# Tuning a nanobody against a helix-turn-helix protein

The target was an HTH cro/C1-type domain-containing protein from Pseudomonadota, possibly a single domain of it. The site was a largely polar surface of helices and loops, rich in glutamines and charged side chains.

Target sequence: MSALIQDSPSPDIVLAKAVLAAREQLGMTQQELADIVGVDRSAVSRWKGAGLRVNSKTGELALLLVRIYRALFALFGGNLEDMRHFLRTDNHHLGGVPLQLMEQVQGLVQVVEYLDAIRGKV

Starting nanobody (VHH, 126 residues): EVQLVESGGGLVQPGGSLRLSCAASGFTFFNYYMSWVRQAPGKGLEWIGLISRYGKASYNPSLKSLVTISRDNSKNTLYLQMNSLRAEDTATYYCAREVHRMQESGDDDIEERDYWGQGTTVTVSS

Here is the predicted structure of the unmutated complex.
Amino acid sequence: MSALIQDSPSPDIVLAKAVLAAREQLGMTQQELADIVGVDRSAVSRWKGAGLRVNSKTGELALLLVRIYRALFALFGGNLEDMRHFLRTDNHHLGGVPLQLMEQVQGLVQVVEYLDAIRGKV
Amino acid sequence: EVQLVESGGGLVQPGGSLRLSCAASGFTFFNYYMSWVRQAPGKGLEWIGLISRYGKASYNPSLKSLVTISRDNSKNTLYLQMNSLRAEDTATYYCAREVHRMQESGDDDIEERDYWGQGTTVTVSS
């Protein structure tokens, strides 16, 4: 990582970069991302420059999405095809397609908890 | 087979209201974002808006105050409520099934509508 010695990136910029990278790696459209974190799609387009406020309801939802990304990465060894397949395939334990379930807060939390449980935290 | 059938069009006076319906069949309706598009006589297609699986709608800014999109997933039906109608709202109204694809190097999604209804005509006239 290059040292931005005089101006360390703000937490808002760091979160925005993490969320947008997760979107790309997970094969999500901007519309899907916007629906998951509860904003208009135009807000997503502005995050590259303006950042995403960590101390906000949107920021909290974005952190859960990043957590899902990291859990999938750990579970599937970084295999993007397997990670994307999980998100778009009906899951009988969750009761639906994970990416679709994540468009509501309750479903987003359920996916986080499911992934935490199956990563072998026993 | 995927089918989308619009209904509820007709003649309405300026300032009036109208609700259009789109009956969907041949696919799992909940899995798809849906949209409304209109075409005035002799004009190009104008996007009205789309609605997410759980009912969050996004609108063409120029039409936002005139329209409300909703869906009933238990009835596989998409709705367009139009209020304060004007002569320029005279058009054929289509529902469409949305398919969005991510662009790996770009910020914008590729937006596509793979199935369309045959349309229902709304005429706003005194």

Every structure and binding outcome here was computed, and none was measured. Residues are numbered sequentially along each chain, without an antibody numbering scheme.

In the starting model, the nanobody's CDR1 and CDR2 loops lay against target Asp35, Gln100 and Glu103, while CDR3 reached target Arg23, Gln30 and Arg41. Each step made one or more substitutions in the nanobody and compared the result with the running best.

## 1. N31Q, R53L and D109G

Binder Asn31 hydrogen-bonded to target Gln100, and binder Arg53 rested on that glutamine while forming a salt bridge with target Glu103. Binder Asp109 lay against target Thr29 and Gln30, hydrogen-bonded to the backbone of Gln30 and Gln31, and paired with Arg41.

Predicted binding was greatly reduced, and no reliable complex emerged. Losing the salt bridges may have contributed, but no single substitution could be blamed.

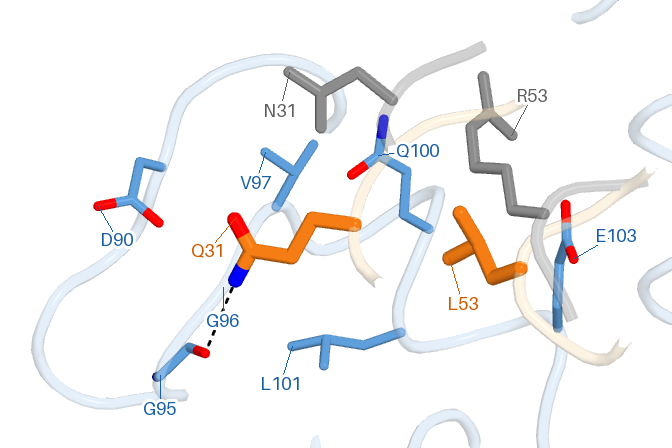
R53L and N31Q near target Gln100 and Glu103, with old side chains in gray, new ones in orange and target residues in blue. Only one of the repeated predictions is pictured each time, with dashes for its possible hydrogen bonds; a bond that most other predictions lack is treated as absent in the text.

## 2. R53K, Y54R and D109G

D109G was next combined with a lysine in place of binder Arg53, the partner of target Glu103, and an arginine in place of binder Tyr54, which leaned on target Glu103 and Gln104.

This variant came out far behind in the prediction and could not be placed with confidence. Keeping a positive charge at position 53 was not enough in this combination.

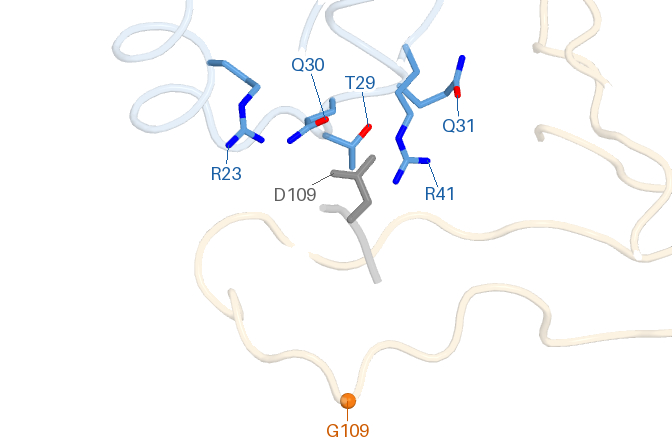
D109G overlaid on the earlier design's pose, near target Thr29, Gln30 and Arg41.

## 3. F30R, Y33H and D109S

In CDR1, Phe30 only grazed target Gln100, whereas Tyr33 sat against target Gln31 and hydrogen-bonded to Asp35 and Glu103. Both were replaced, along with binder Asp109 beside target Gln30.

The calculation strongly disfavored the trio and gave no trustworthy binding geometry. Histidine's shorter reach and serine's lack of charge were both plausible causes.

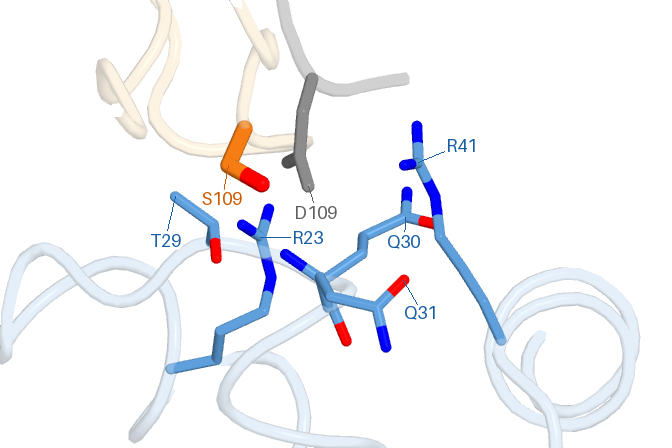
D109S superimposed on the earlier design's pose, beside target Gln30, Gln31 and Arg41.

## 4. E111V

Glu111, in CDR3, formed a salt bridge with target Arg41. With valine there, the nanobody was expected to be a much stronger binder, and it became the running best.

Val111 hardly reached Arg41, so its own contacts did not explain the gain. Elsewhere, binder Ser52 gained a hydrogen bond to target Glu103 as binder Tyr33 lost its own. Binder Lys56 bonded to the backbone of target Asp35, and binder Tyr54 exchanged target Gln104 for Gln100. Releasing the salt bridge may have let the whole nanobody settle more comfortably.

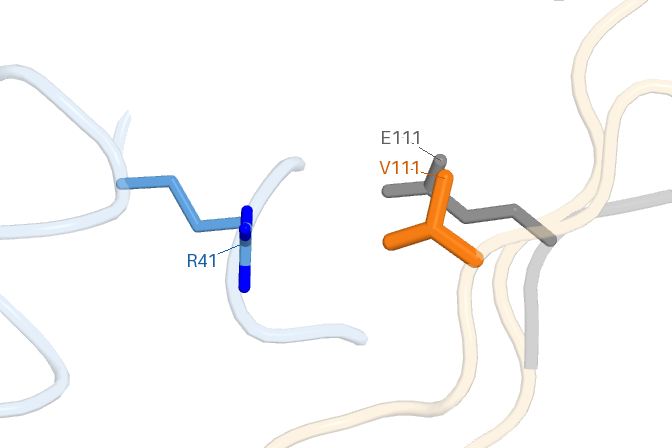
E111V next to target Arg41.

## 5. Y54L

Binder Tyr54 now rested on target Gln100 and Glu103. Changing it to leucine reduced predicted binding.

Leu54 touched target Gln104 instead. Binder Ser52 lost its bond to target Glu103, and binder Lys56 no longer pressed against target Asp35. The likely cost was a looser fit of CDR2 around Glu103.

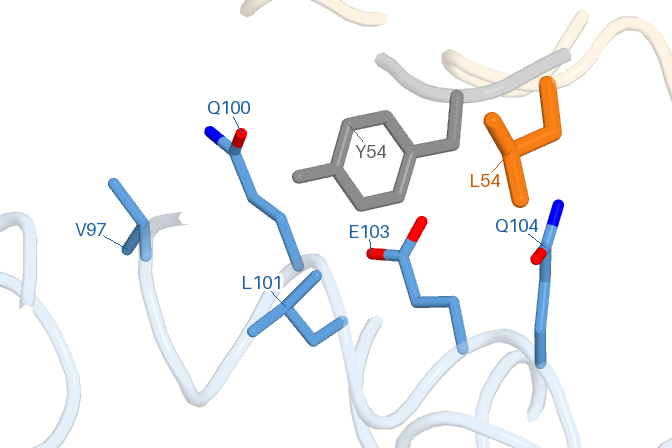
Y54L among target Gln100, Glu103 and Gln104.

## 6. D109Y

In the running best, binder Asp109 had target Arg23 as its salt-bridge partner, touched Thr29 and Gln30, and shared backbone hydrogen bonds with Gln30. A tyrosine here put the design far behind in the prediction.

No dependable pose remained. This substitution isolated position 109 and suggested that a compact carboxylate, able to engage both backbone and arginine, suited the spot much better than a bulky neutral ring.

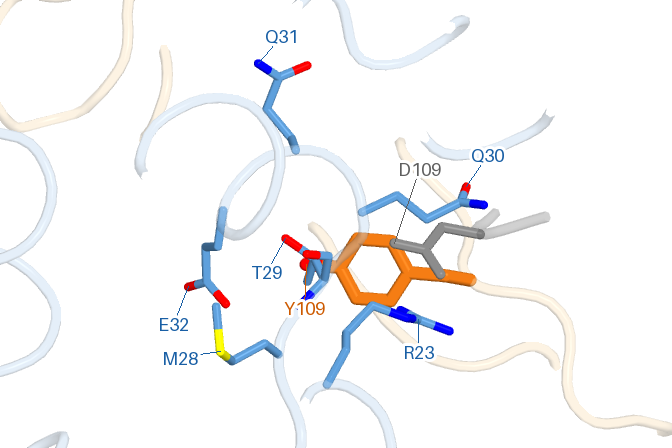
D109Y laid over the earlier design's pose, with target Arg23, Thr29 and Gln30.

## 7. S52I

Binder Ser52, which hydrogen-bonded to target Glu103, became isoleucine. Predicted binding fell sharply, and the model found no convincing placement.

Isoleucine has no hydroxyl to offer a carboxylate, and its branched bulk may also have crowded the loop.

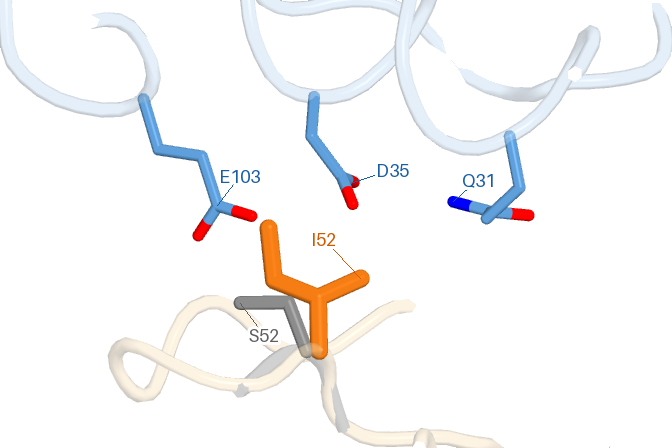
S52I overlaid on the earlier design's pose, near target Gln31, Asp35 and Glu103.

## 8. F30W, S58K and D109S

Binder Phe30 brushed target Gln100, and binder Ser58 skimmed target Gln31 and Asp35. They were changed together with binder Asp109, which held target Arg23 and Gln30.

The result was expected to be a far weaker binder, with its position on the target uncertain. Losing Asp109 was the natural suspect after step 6, although the larger side chains at 30 and 58 could also have interfered.

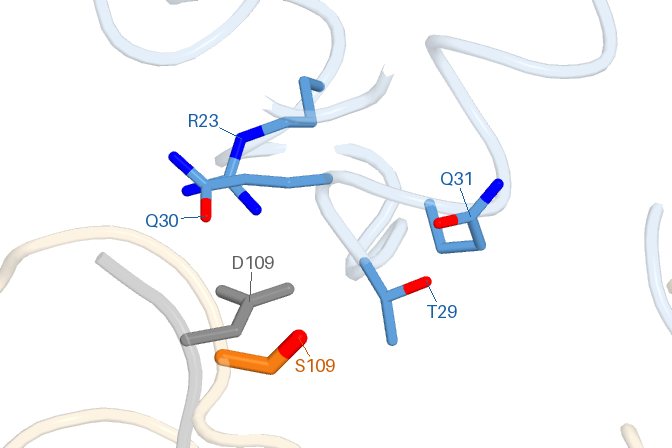
D109S mapped onto the earlier design's pose, beside target Arg23, Thr29 and Gln30.

## 9. L50R

Binder Leu50 lay against target Gln31. Arginine in its place was disfavored by the calculation.

The new side chain sat close to target Arg41, where the positive charges probably repelled each other. Binder Asn31 and Arg53 regained contact with target Gln100, but Arg53 lost the salt bridge it had by then formed with target Glu32, and binder Ser52 lost its bond to target Glu103.

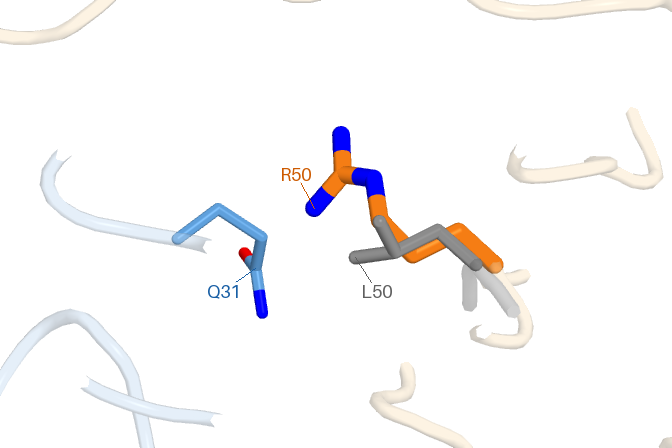
L50R beside target Gln31.

## 10. R53Y, Y54S and S105D

Binder Arg53 paired with target Glu32, binder Tyr54 covered target Gln100 and Glu103, and Ser105 in CDR3 had no lasting contact. Replacing all three improved predicted binding, and this variant became the running best.

Binder Tyr53 hydrogen-bonded to target Glu32 and spread across Glu32, Gln100 and Glu103, while binder Ser54 hydrogen-bonded to target Glu103. Binder Asp105 made a backbone hydrogen bond to target Glu24, despite their like charges. A tyrosine offers both a broad surface and a polar tip, which may have suited this patch, but the gain belonged to the substitutions as a group.

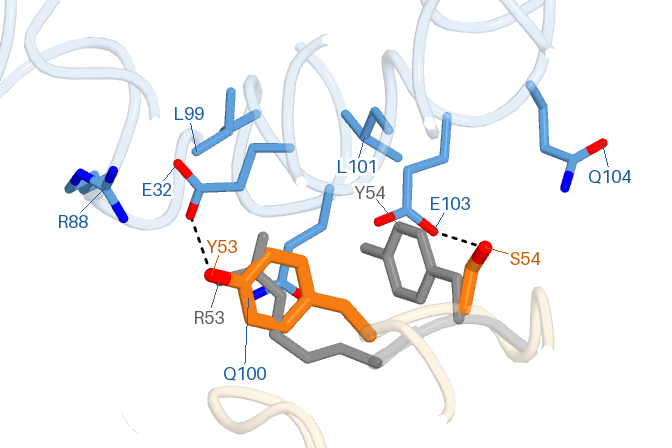
Y54S and R53Y with target Glu32, Gln100 and Glu103.

## 11. H100Y

His100, in CDR3, nestled against target Thr29 and Gln31. The tyrosine variant was heavily disfavored by the calculation.

Without a reliable complex, there were no new contacts to inspect. The larger ring may simply not have fitted.

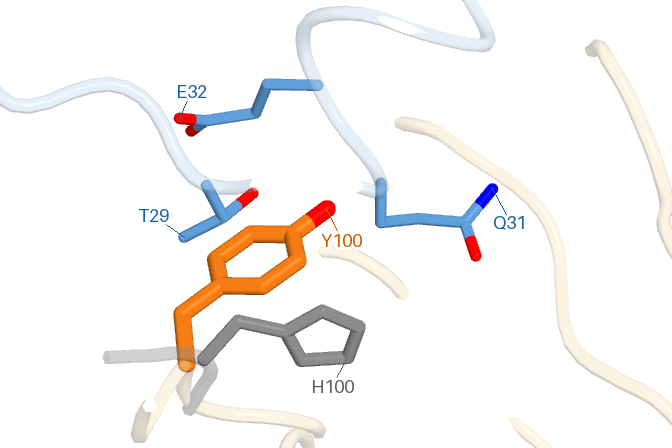
H100Y superimposed on the earlier design's pose, near target Thr29, Gln31 and Glu32.

## 12. Y33R

Binder Tyr33 lay across target Gln31, Glu32 and Asp35 and hydrogen-bonded to Asp35. With arginine there, predicted binding was greatly reduced, and the docking became uncertain.

Nearby acids did not guarantee a good home for a positive charge. The shape of the ring and the placement of its hydroxyl probably mattered more.

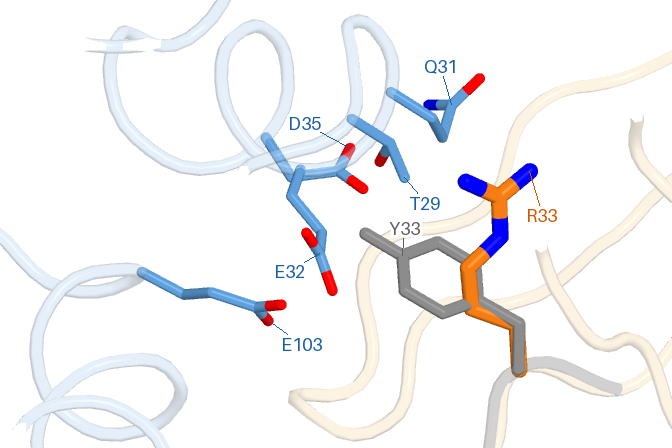
Y33R overlaid on the earlier design's pose, facing target Gln31, Glu32 and Asp35.

## 13. Q103A

Binder Gln103 hydrogen-bonded through its backbone to target Arg23. Trimming it to alanine left predicted binding essentially unchanged, and the running best kept its glutamine.

Ala103 made no persistent contact, and binder Met102 let go of target Thr29. The like-charge approach of binder Asp105 to target Glu24 also disappeared, so small losses and gains may have cancelled.

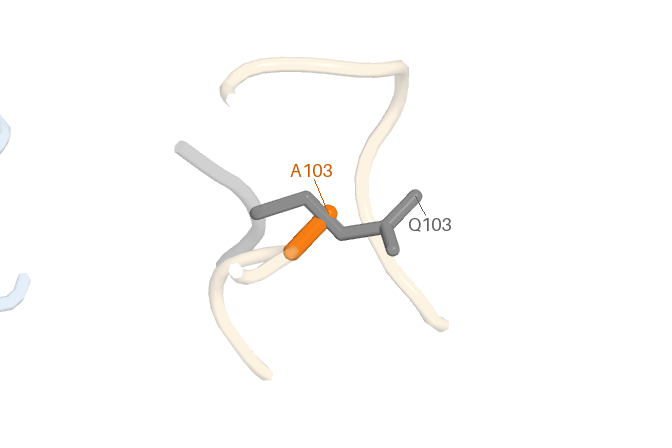
Q103A, with no target residue close enough to be drawn.

## 14. Y53N

Binder Tyr53 bonded to target Glu32 and also touched Gln100 and Glu103. The asparagine variant came out behind in the prediction.

Asn53 reached only target Gln100, and binder Asn31 and Ser54 lost contacts too. Binder Asp108 gained bonds to target Gln30 and Ser45, apparently without making up the difference. Asparagine was probably too short to span the patch.

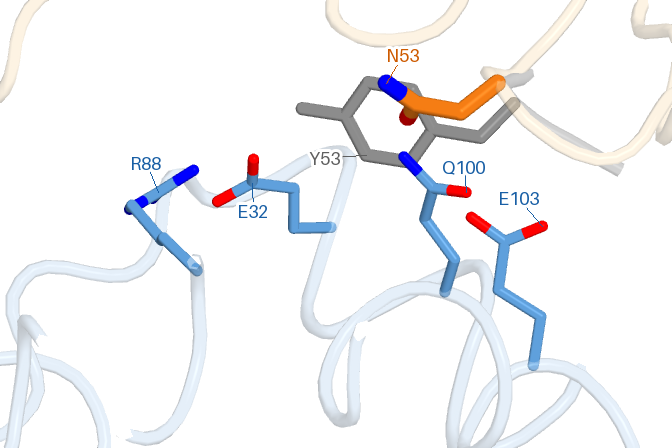
Y53N among target Glu32, Gln100 and Glu103.

## 15. S54I

Binder Ser54 touched target Glu103 and hydrogen-bonded to it through both backbone and side chain. Isoleucine came out ahead in the prediction and was carried into the running best.

Ile54 gave up those bonds but lay against target Gln100, Glu103 and Gln104. CDR3 also adjusted, with Asp108 bonding to target Gln30 and Ser45 and Met102 returning to target Arg23. Glutamine and glutamate have nonpolar stems, and isoleucine may have covered them well. Leucine had reached only Gln104 in step 5, so side-chain shape or the different neighbor at position 53 probably mattered too.

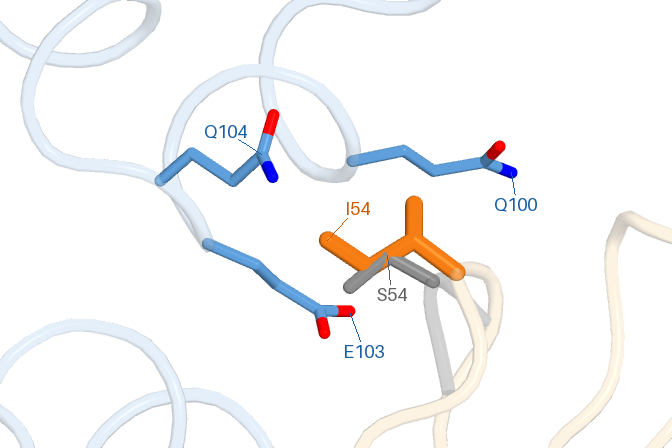
S54I against target Gln100, Glu103 and Gln104.

## The resulting design

The best design overall came from step 15 and differed from the start by R53Y, Y54I, S105D and E111V. It was expected to be a much stronger binder than the start, and its interface was modelled with confidence.

Final sequence: EVQLVESGGGLVQPGGSLRLSCAASGFTFFNYYMSWVRQAPGKGLEWIGLISYIGKASYNPSLKSLVTISRDNSKNTLYLQMNSLRAEDTATYYCAREVHRMQEDGDDDIVERDYWGQGTTVTVSS

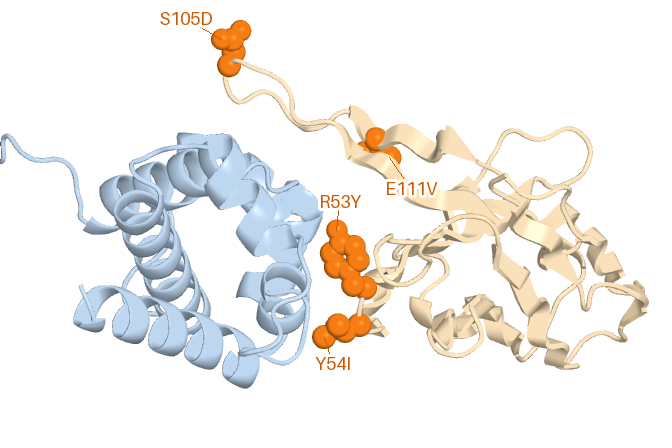
The final complex, with the target in pale blue, the binder in pale orange and side chains that differ from the start as orange spheres.

## What this target wants from a binder

Around target Glu32, Asp35, Gln100 and Glu103, the predictions favored close packing backed by neutral hydrogen-bond donors. On the binder, that meant tyrosines at 33 and 53, a small serine at 52 and, alongside Tyr53, an isoleucine at 54. Binder Leu50 supplied an uncharged surface for target Gln31.

In CDR3, they favored keeping Asp109 against target Arg23 and Gln30, and His100 against target Thr29. Binder Met102 and Asp108 added contacts but were never varied. Valine was preferred to glutamate at binder position 111, even at the cost of a salt bridge, while position 103 tolerated alanine.

The predictions argued against arginine at binder positions 33 and 50, added bulk at 52 or 100, and a short side chain at 53. Every variant lacking Asp109 also fell far behind in the calculation, although only the tyrosine substitution was tested alone.